Fitting a nanobody to the helical face of a DUF458 protein

A surface that mixes nonpolar and charged side chains poses a double problem: a binder must cover the former without leaving the latter buried and unpaired. The DUF458 domain-containing protein from the Parcubacteria group offers such a site, a mostly helical face where methionine, leucine and isoleucine lie among acidic and basic residues. All structures and binding effects described here are computed estimates, still to be confirmed by experiment.

Target sequence: MYSFKTASGAPCATDDVIREIVAFINAAPEREHRVIIGTDSQEFHDHTADFVTAIVVHRKGNGGRYFWRRIEGGTFHQLRDRIMREVMLSLEVAKVVLERLKKESISSTWSFEIHADVGVNGPTKLLIQEVVGIIRANDFVVHTKPDSYAASKVADRHC

Starting nanobody (VHH): DVQLVESGGGLVQPGGSLRLSCAASGFTISSAVMGWFRQAPGKEREFIGAISGGGGSTYYAVSEKGRFTISRDNSKNTLYLQMNSLRPEDTAVYYCAARRSRFGSGYEFFPPKYWGQGTLVTVSS

Structure prediction before any mutation:
């Protein structure tokens, strides 16, 4: 089942995403790798929003690859609901991707984390504790602004 | 047509346990994302957790050590919240909420569409 795209926009099913991540990590087994999930959204004037979820594999000090999925989310009148939708999208993808990666033979150090596009500066500052709490309660490491970058950079390229 | 009715609230001592129920009517809970919120006196309503339709993946906001467990019984069309090791700060009105969705995916829960009336839980000696 195809649900993601590569950086060039080619279709990429979840099984293909997992295979590519494993191949990327195992191509440089002496290096540290991070797998990062994040979701960012773009609100339009009619209060509809699109969501881009990114899966990023980053090799410390040397490049990475990413995969993405865009979903039309419908209408949002409250920022909190849109941000919570972002969080839940990331959690859904993160649970699947992590479960699959744990079944693979990966020969090097890797970590897994969620980037949440909330921070102390900006309209989402009041939501930080709730967002961080949810992600941690589901057993994921979380990074917020300014240390979160995966979804916003991918969304900028494809939104 | 759609109705959510919470029950099971009451007075419980610190360290005790309580199971809340949310009986749903007007839809089949296996085709919905359902969840729990609570609102303590003087505080904002807070998300506790949700369970997706179909396979029943769970998402939690407050209980990192497994104090709270969300489950459902599709044959009774009922959602549950099992609360263990209760503390005075768990005192709140607990609300059941739902969103019907095409695939029951957890992300579709926000914003919730349907709400119950709430059931009060008081944790006190």
């Amino acid at each position: 089942m195809y649900s993601f795209k590569t950086a060039s926009g080619a279709p990429c099913a979840t099984d293909d995403v997992i295979r590519e991540i494993v191949a990327f990590i195992n191509a440089a087994p002496e290096r540290e790798h991070r797998v990062i999930i994040g979701t960012d959204s773009q609100e339009f004037h009619d209060h509809t929003a699109d969501f881009v979820t990114a899966i990023v594999v980053h090799r410390k000090g040397n490049g990475g690859r990413y995969f993405w999925r865009r979903i039309e989310g419908g209408t949002f009148h409250q920022l909190r609901d849109r941000i919570m939708r972002e969080v839940m999208l990331s959690l859904e993808v993160a649970k699947v991707v992590l479960e699959r990666l744990k079944k693979e033979s990966i020969s090097s150090t890797w970590s897994f984390e969620i980037h949440a596009d909330v921070g102390v500066n900006g309209p989402t500052k009041l939501l930080i504790q709730e967002v961080v709490g949810i992600i941690r309660a589901n057993d994921f490491v979380v990074h917020t602004k300014p240390d979160s970058y995966a979804a916003s950079k991918v969304a900028d390229r494809h939104c | 047509d759609v109705q959510l009715v919470e029950s099971g609230g009451g007075l419980v001592q610190p360290g005790g346990s309580l199971r809340l129920s949310c009986a749903a009517s007007g839809f089949t809970i296996s085709s919905a994302v359902m969840g729990w919120f609570r609102q303590a006196p003087g505080k904002e309503r807070e998300f506790i957790g949700a369970i997706s339709g179909g396979g029943g993946s769970t998402y939690y906001a407050v209980s990192e050590k497994g104090r709270f467990t969300i489950s459902r019984d599709n044959s009774k069309n009922t959602l549950y919240l099992q609360m263990n090791s209760l503390r005075p700060e768990d005192t709140a009105v607990y609300y059941c909420a739902a969103r019907r969705s095409r695939f029951g995916s957890g992300y579709e829960f926000f914003p919730p569409k349907y709400w119950g009336q709430g059931t009060l839980v008081t944790v006190s000696s």

Numbering is sequential along each chain and follows no antibody scheme. At the start, binder Tyr107 in the CDR3 loop lies against target Ile71, Arg85, Met88, Leu89 and Glu92, while binder Phe110 covers target Met84 and Met88. In CDR2, binder Tyr59 meets target Met88, Leu91 and Lys95. Each step makes mutations in the current lead, the best binder design so far.

Step 1 combines p.Ser31Arg, p.Gly54Ser, p.Tyr107Phe and p.Glu108Phe, and its predicted effect on binding is strongly unfavorable. The binder keeps a ring at position 107 but loses its hydroxyl, along with a carboxylate that grazes target Arg85. Binder positions 31 and 54 have no stable contact to lose. The variant cannot be placed reliably, so the cause remains open.

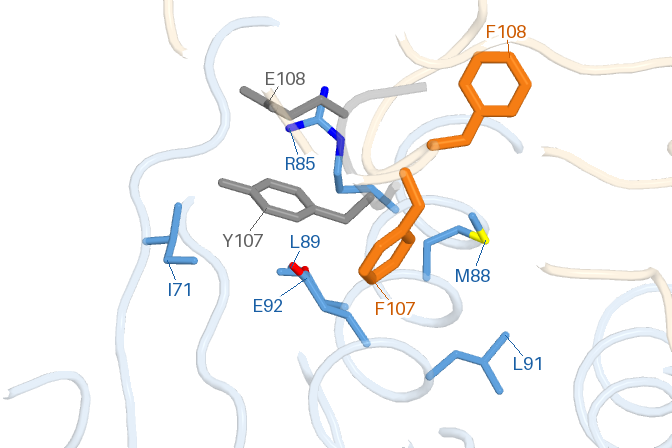
The mutations p.Tyr107Phe and p.Glu108Phe are overlaid on the earlier pose near target Arg85, Leu89 and Glu92, with old side chains gray, new ones orange and target residues blue. Here and below, any dashes link polar atoms that lie close in one sampled model; only those that persist from model to model count as bonds in the text.

In step 2, owing to p.Phe110Gln, the modelled complex weakens greatly. The original ring rests on target Met84 and Met88, and its backbone hydrogen-bonds to target Arg85. Flexible, sulfur-containing methionines fit well around aromatic rings, and a polar amide is probably a poor substitute. No dependable pose emerges.

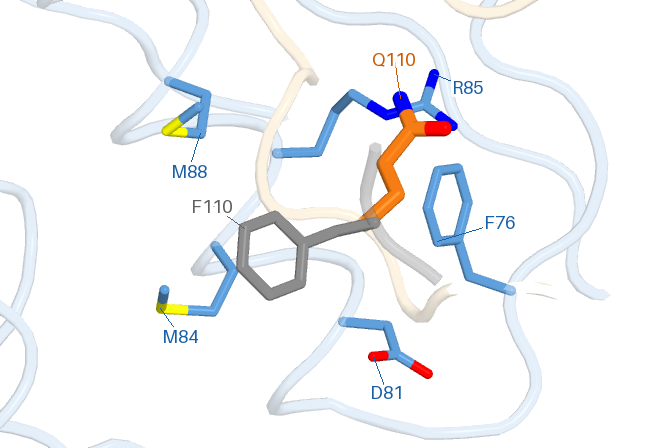
The mutation p.Phe110Gln is overlaid on the earlier pose beside target Met84, Arg85 and Met88.

The step 3 mutant, with p.Arg100Val, p.Phe103Ser, p.Tyr107Lys and p.Glu108Ala, is classified by prediction as sharply affinity-reducing. Of the replaced residues, only Tyr107 is substantially engaged, and lysine there would bring positive charge toward target Arg69 and Arg85. Repulsion is plausible, but the placement is uncertain and the other mutations may contribute.

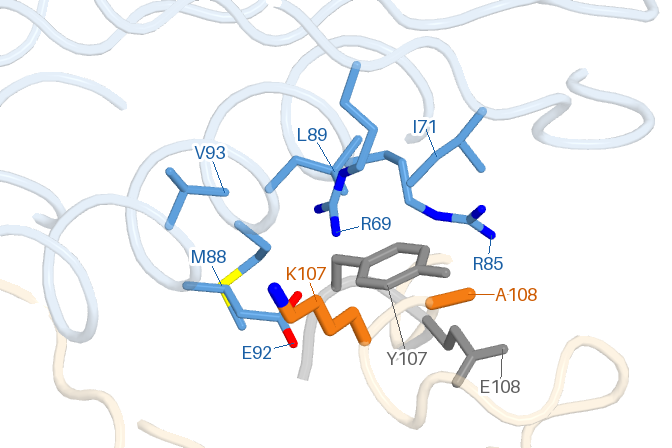
The mutations p.Tyr107Lys and p.Glu108Ala are overlaid on the earlier pose near target Arg69, Arg85 and Glu92.

Given p.Tyr107Val alone, the step 4 variant is expected to fall far short of the current lead in binding the target. It finds no convincing orientation. A short, branched valine probably cannot span the surface from target Ile71 to Glu92 as tyrosine does, and it offers no polar group in compensation.

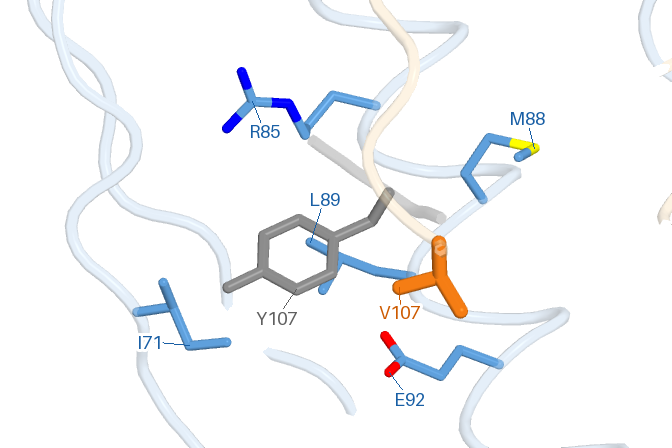
The mutation p.Tyr107Val is overlaid on the earlier pose among target Ile71, Leu89 and Glu92.

Step 5 sets p.Thr58Phe, p.Tyr59Trp, p.Ser105Asp and p.Pro111Leu against the current lead, and the predicted advantage goes to the lead by a wide margin. Binder Pro111 normally sits against target Phe76 and Asp81, and the backbone of binder Thr58 bonds to target Lys95. Losing proline may loosen CDR3, while larger rings may crowd CDR2, but there is no trustworthy pose to decide the matter.

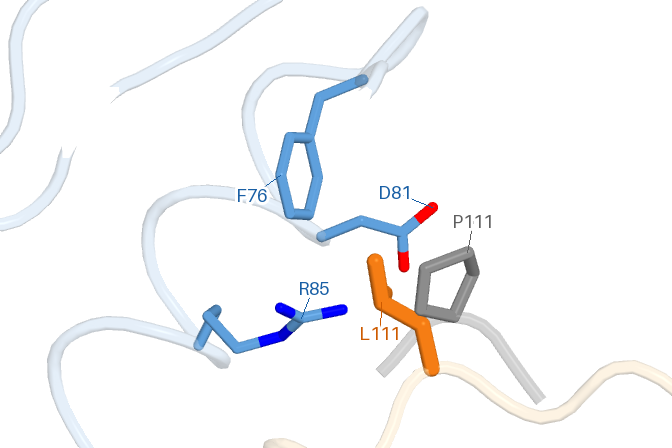
The mutation p.Pro111Leu is overlaid on the earlier pose beside target Phe76, Asp81 and Arg85.

Step 6 brings p.Val33Ala, p.Gly106Leu, p.Tyr107Ala and p.Glu108Tyr, and the prediction is, in a word, better. Binder Ala107 retains contact only with target Leu89 and Glu92, but binder Tyr108 now lies against target Arg85, where an aromatic ring can suit the flat guanidinium group. Binder Leu106 merely brushes target Met88, and binder Ala33 makes no lasting contact.

Elsewhere, binder Tyr59 reaches target Asn138 and binder Ser105 hydrogen-bonds to target Glu92, while binder Thr58 loses its bond to target Lys95. No single mutation can take the credit, and all four pass into the new lead.

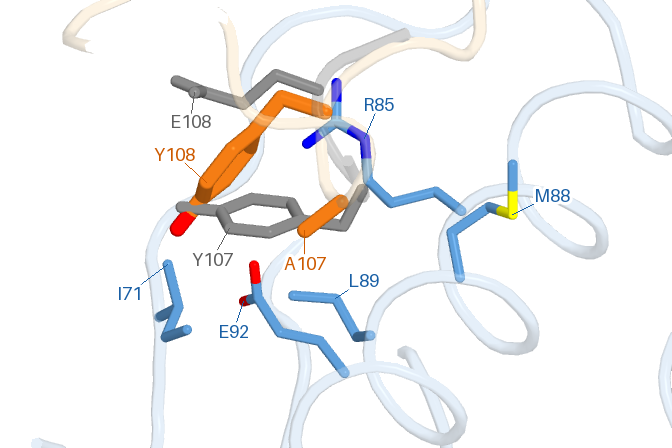
The mutations p.Tyr107Ala and p.Glu108Tyr appear with target Arg85, Leu89 and Glu92.

Step 7 makes only p.Ala107Glu, and its computed effect on binding is favorable. Glutamate keeps the contacts with target Leu89 and Glu92, adds a salt bridge to target Arg69, and both touches and hydrogen-bonds to target Tyr2. Its backbone regains the bond to target Arg85. The likely benefit is a side chain long enough to cross nonpolar surface and deliver a charge to partners beyond it.

In CDR2, binder Ser57 gains hydrogen bonds to target Glu92 and Lys95. Binder Tyr59 also bonds to that glutamate, which binder Ser105 releases. This variant becomes the current lead.

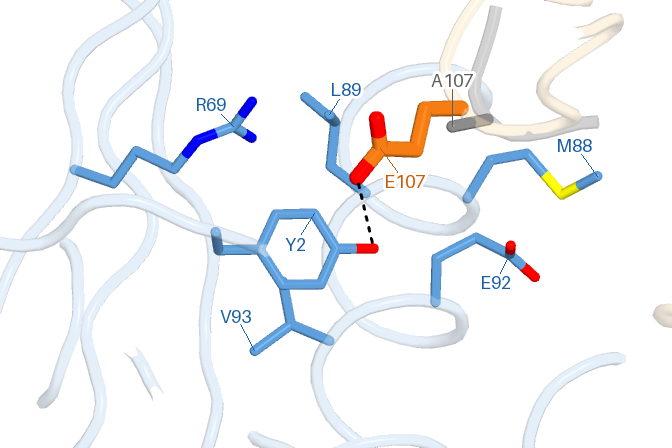
The mutation p.Ala107Glu appears with target Tyr2, Arg69, Leu89 and Glu92.

In step 8, owing to p.Leu106Gly, p.Glu107Tyr, p.Tyr108Phe and p.Lys113Gln, the complex is predicted to weaken severely. The nanobody adopts a different pose, in which its residue 107 has no stable partner and its Phe108 meets target Gly38 and His115. These new contacts apparently do not repay the loss of those with target Tyr2, Arg69 and Arg85.

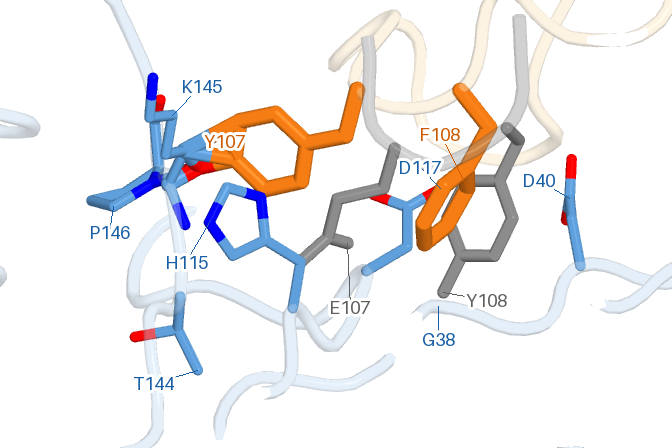
The mutations p.Glu107Tyr and p.Tyr108Phe appear near target Gly38 and His115, with the old binder overlaid on the new pose.

The step 9 mutant, carrying p.Ser105Ala, p.Glu107Tyr, p.Tyr108Glu and p.Phe109Tyr, is computed to be strongly affinity-reducing. Exchanging the binder's acid and ring removes the side chains paired with target Arg69 and Arg85. Their order probably matters, although the pose is unresolved and the exchange is not tested alone.

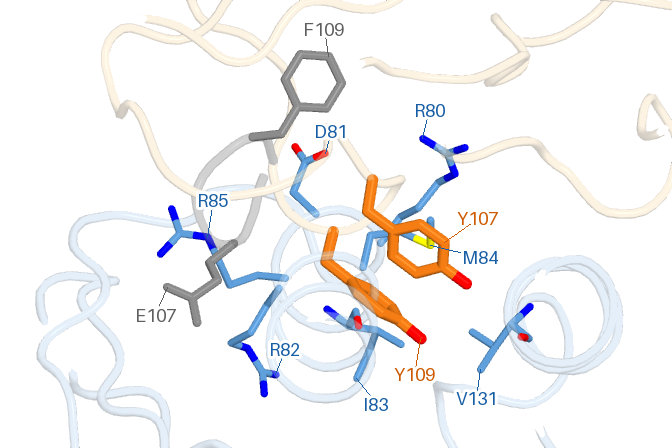
The mutations p.Glu107Tyr and p.Phe109Tyr are overlaid on the earlier pose with target Asp81, Met84 and Arg85.

Given p.Phe110Glu, the step 10 variant is expected to bind far less well than the current lead. No reliable arrangement is found. Although target Arg85 is nearby, the replaced ring covers target Met84 and Met88, where burying a charge should be costly. As with glutamine, the result suggests a need for nonpolar contact.

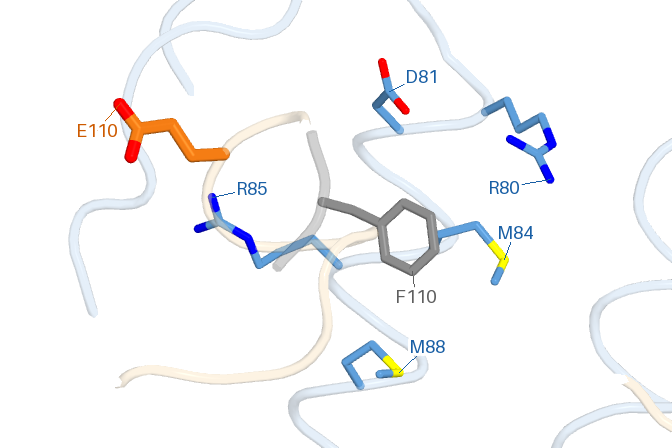
The mutation p.Phe110Glu is overlaid on the earlier pose beside target Met84, Arg85 and Met88.

Step 11 compares p.Ser57Tyr, p.Tyr59Ser, p.Glu107Val and p.Tyr108Trp with the current lead, and the lead holds a large predicted advantage. The binder gives up its salt bridge to target Arg69 and its ring against target Met88 and Leu91. Either loss could matter, but the variant's position is too uncertain to tell.

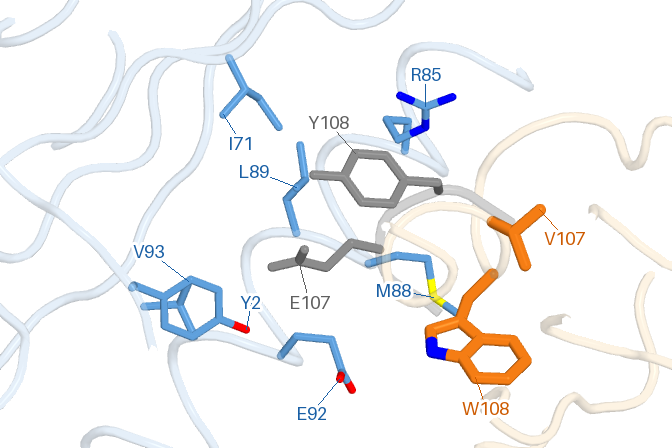
The mutations p.Glu107Val and p.Tyr108Trp are overlaid on the earlier pose near target Tyr2, Arg85 and Leu89.

Step 12 introduces p.Ser57Phe, p.Tyr59Trp, p.Tyr108Phe and p.Phe110Tyr, and the prediction is, in brief, much worse. CDR2 loses the hydroxyls suited to target Glu92 and Lys95, while binder position 110 gains one near the target methionines. Misplaced polar groups or added bulk may explain why no clear pose results.

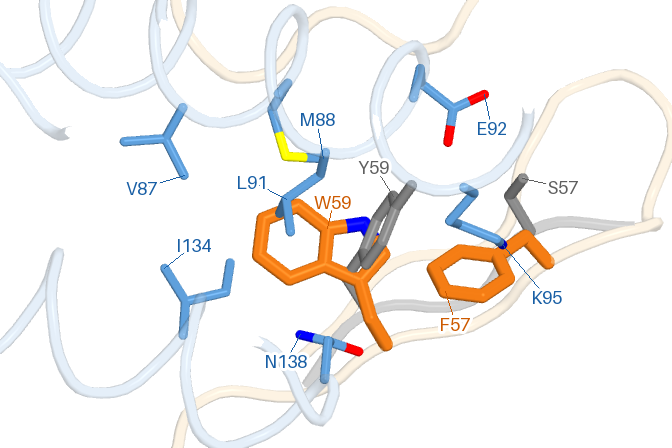
The mutations p.Tyr59Trp and p.Ser57Phe are overlaid on the earlier pose near target Glu92, Lys95 and Asn138.

For step 13, with p.Ala33Val, p.Arg100Ala, p.Glu107Phe and p.Tyr108Glu, the estimated effect on binding is highly unfavorable. Binder positions 33 and 100 have no persistent target contact, so suspicion falls on the lost pairings with target Arg69 and Arg85. No credible pose is available to confirm this.

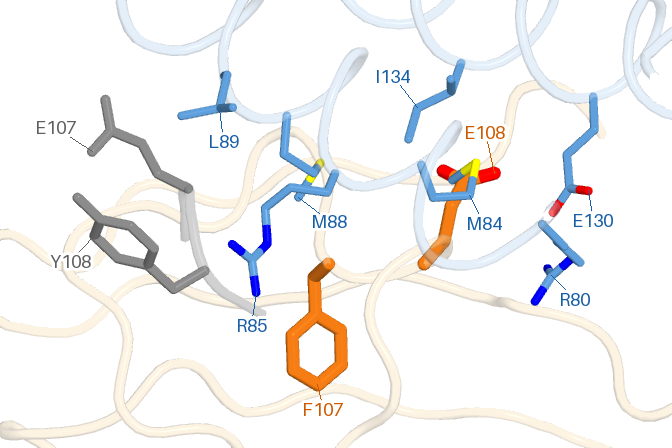
The mutations p.Glu107Phe and p.Tyr108Glu are overlaid on the earlier pose with target Arg85, Met88 and Leu89.

In step 14, owing to p.Tyr59His, the modelled complex weakens, though less drastically. Histidine preserves contact with target Met88 and Leu91 and the hydrogen bond to target Glu92, adding a bond to target Asn138 and contact with target Lys95. However, it no longer nestles against target Glu92 and Asn138, and binder Glu107 loses its packing with target Tyr2. The larger tyrosine ring may be worth more than the added hydrogen bond.

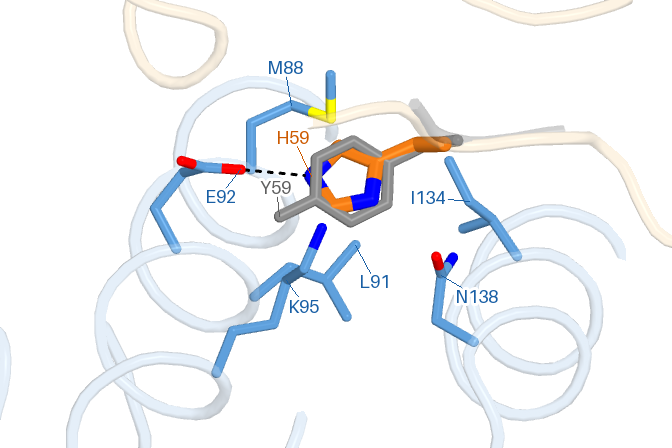
The mutation p.Tyr59His appears with target Met88, Leu91, Glu92 and Asn138.

The step 15 mutant, with p.Ser105Ala, p.Glu107Tyr, p.Tyr108Glu and p.Lys113Arg, is predicted to be greatly affinity-reducing. Binder Tyr107 settles on target Met88, Leu89 and Glu92 without engaging target Tyr2 or Arg69, and binder Glu108 only skims target Arg85. Binder Ser57 and Tyr59 also lose their hydrogen bonds, suggesting that CDR3 influences how CDR2 sits.

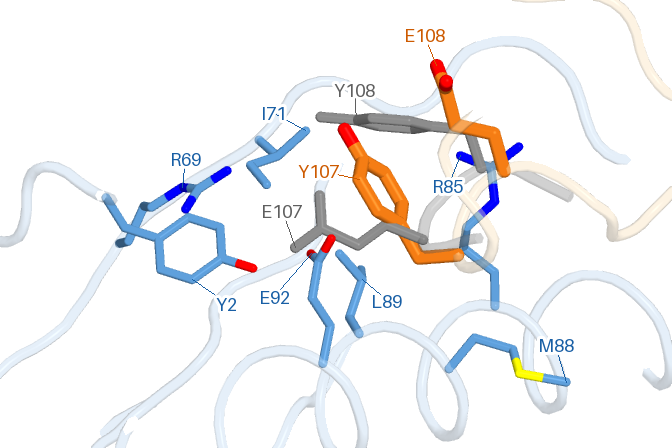
The mutations p.Glu107Tyr and p.Tyr108Glu appear with target Tyr2, Arg69, Arg85 and Glu92.

The best design overall comes from step 7 and differs from the start by p.Val33Ala, p.Gly106Leu, p.Tyr107Glu and p.Glu108Tyr. It is predicted to bind far better than the starting nanobody, with moderate confidence in the modelled interface.

Final sequence: DVQLVESGGGLVQPGGSLRLSCAASGFTISSAAMGWFRQAPGKEREFIGAISGGGGSTYYAVSEKGRFTISRDNSKNTLYLQMNSLRPEDTAVYYCAARRSRFGSLEYFFPPKYWGQGTLVTVSS

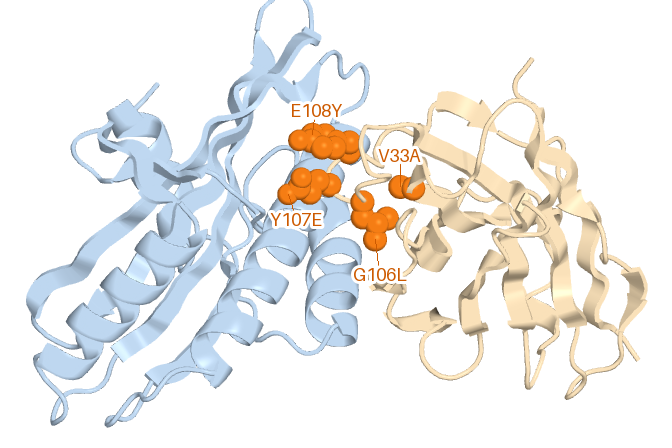
The whole final complex shows the target in pale blue and the binder in pale orange, with side chains that differ from the start as orange spheres.

The predictions favor a binder that covers the target's nonpolar center and pairs with the charges around it. In CDR3, this means glutamate at 107 reaching target Arg69 and Tyr2, and phenylalanine at 110 over target Met84 and Met88. Tyrosine at binder position 108 suits target Arg85, though its contribution is never isolated. In CDR2, the favored design has tyrosine at 59 for both packing and hydrogen bonding, and a small hydroxyl side chain at 57 facing target Glu92 and Lys95. Further support comes from binder Pro111 on target Phe76, binder Phe47 on target Ile134, and a salt bridge from binder Lys65 to target Asp139.

In the binder, the predictions discourage glutamine or glutamate at 110, histidine at 59, and combinations that trade Glu107 for an aromatic or nonpolar residue.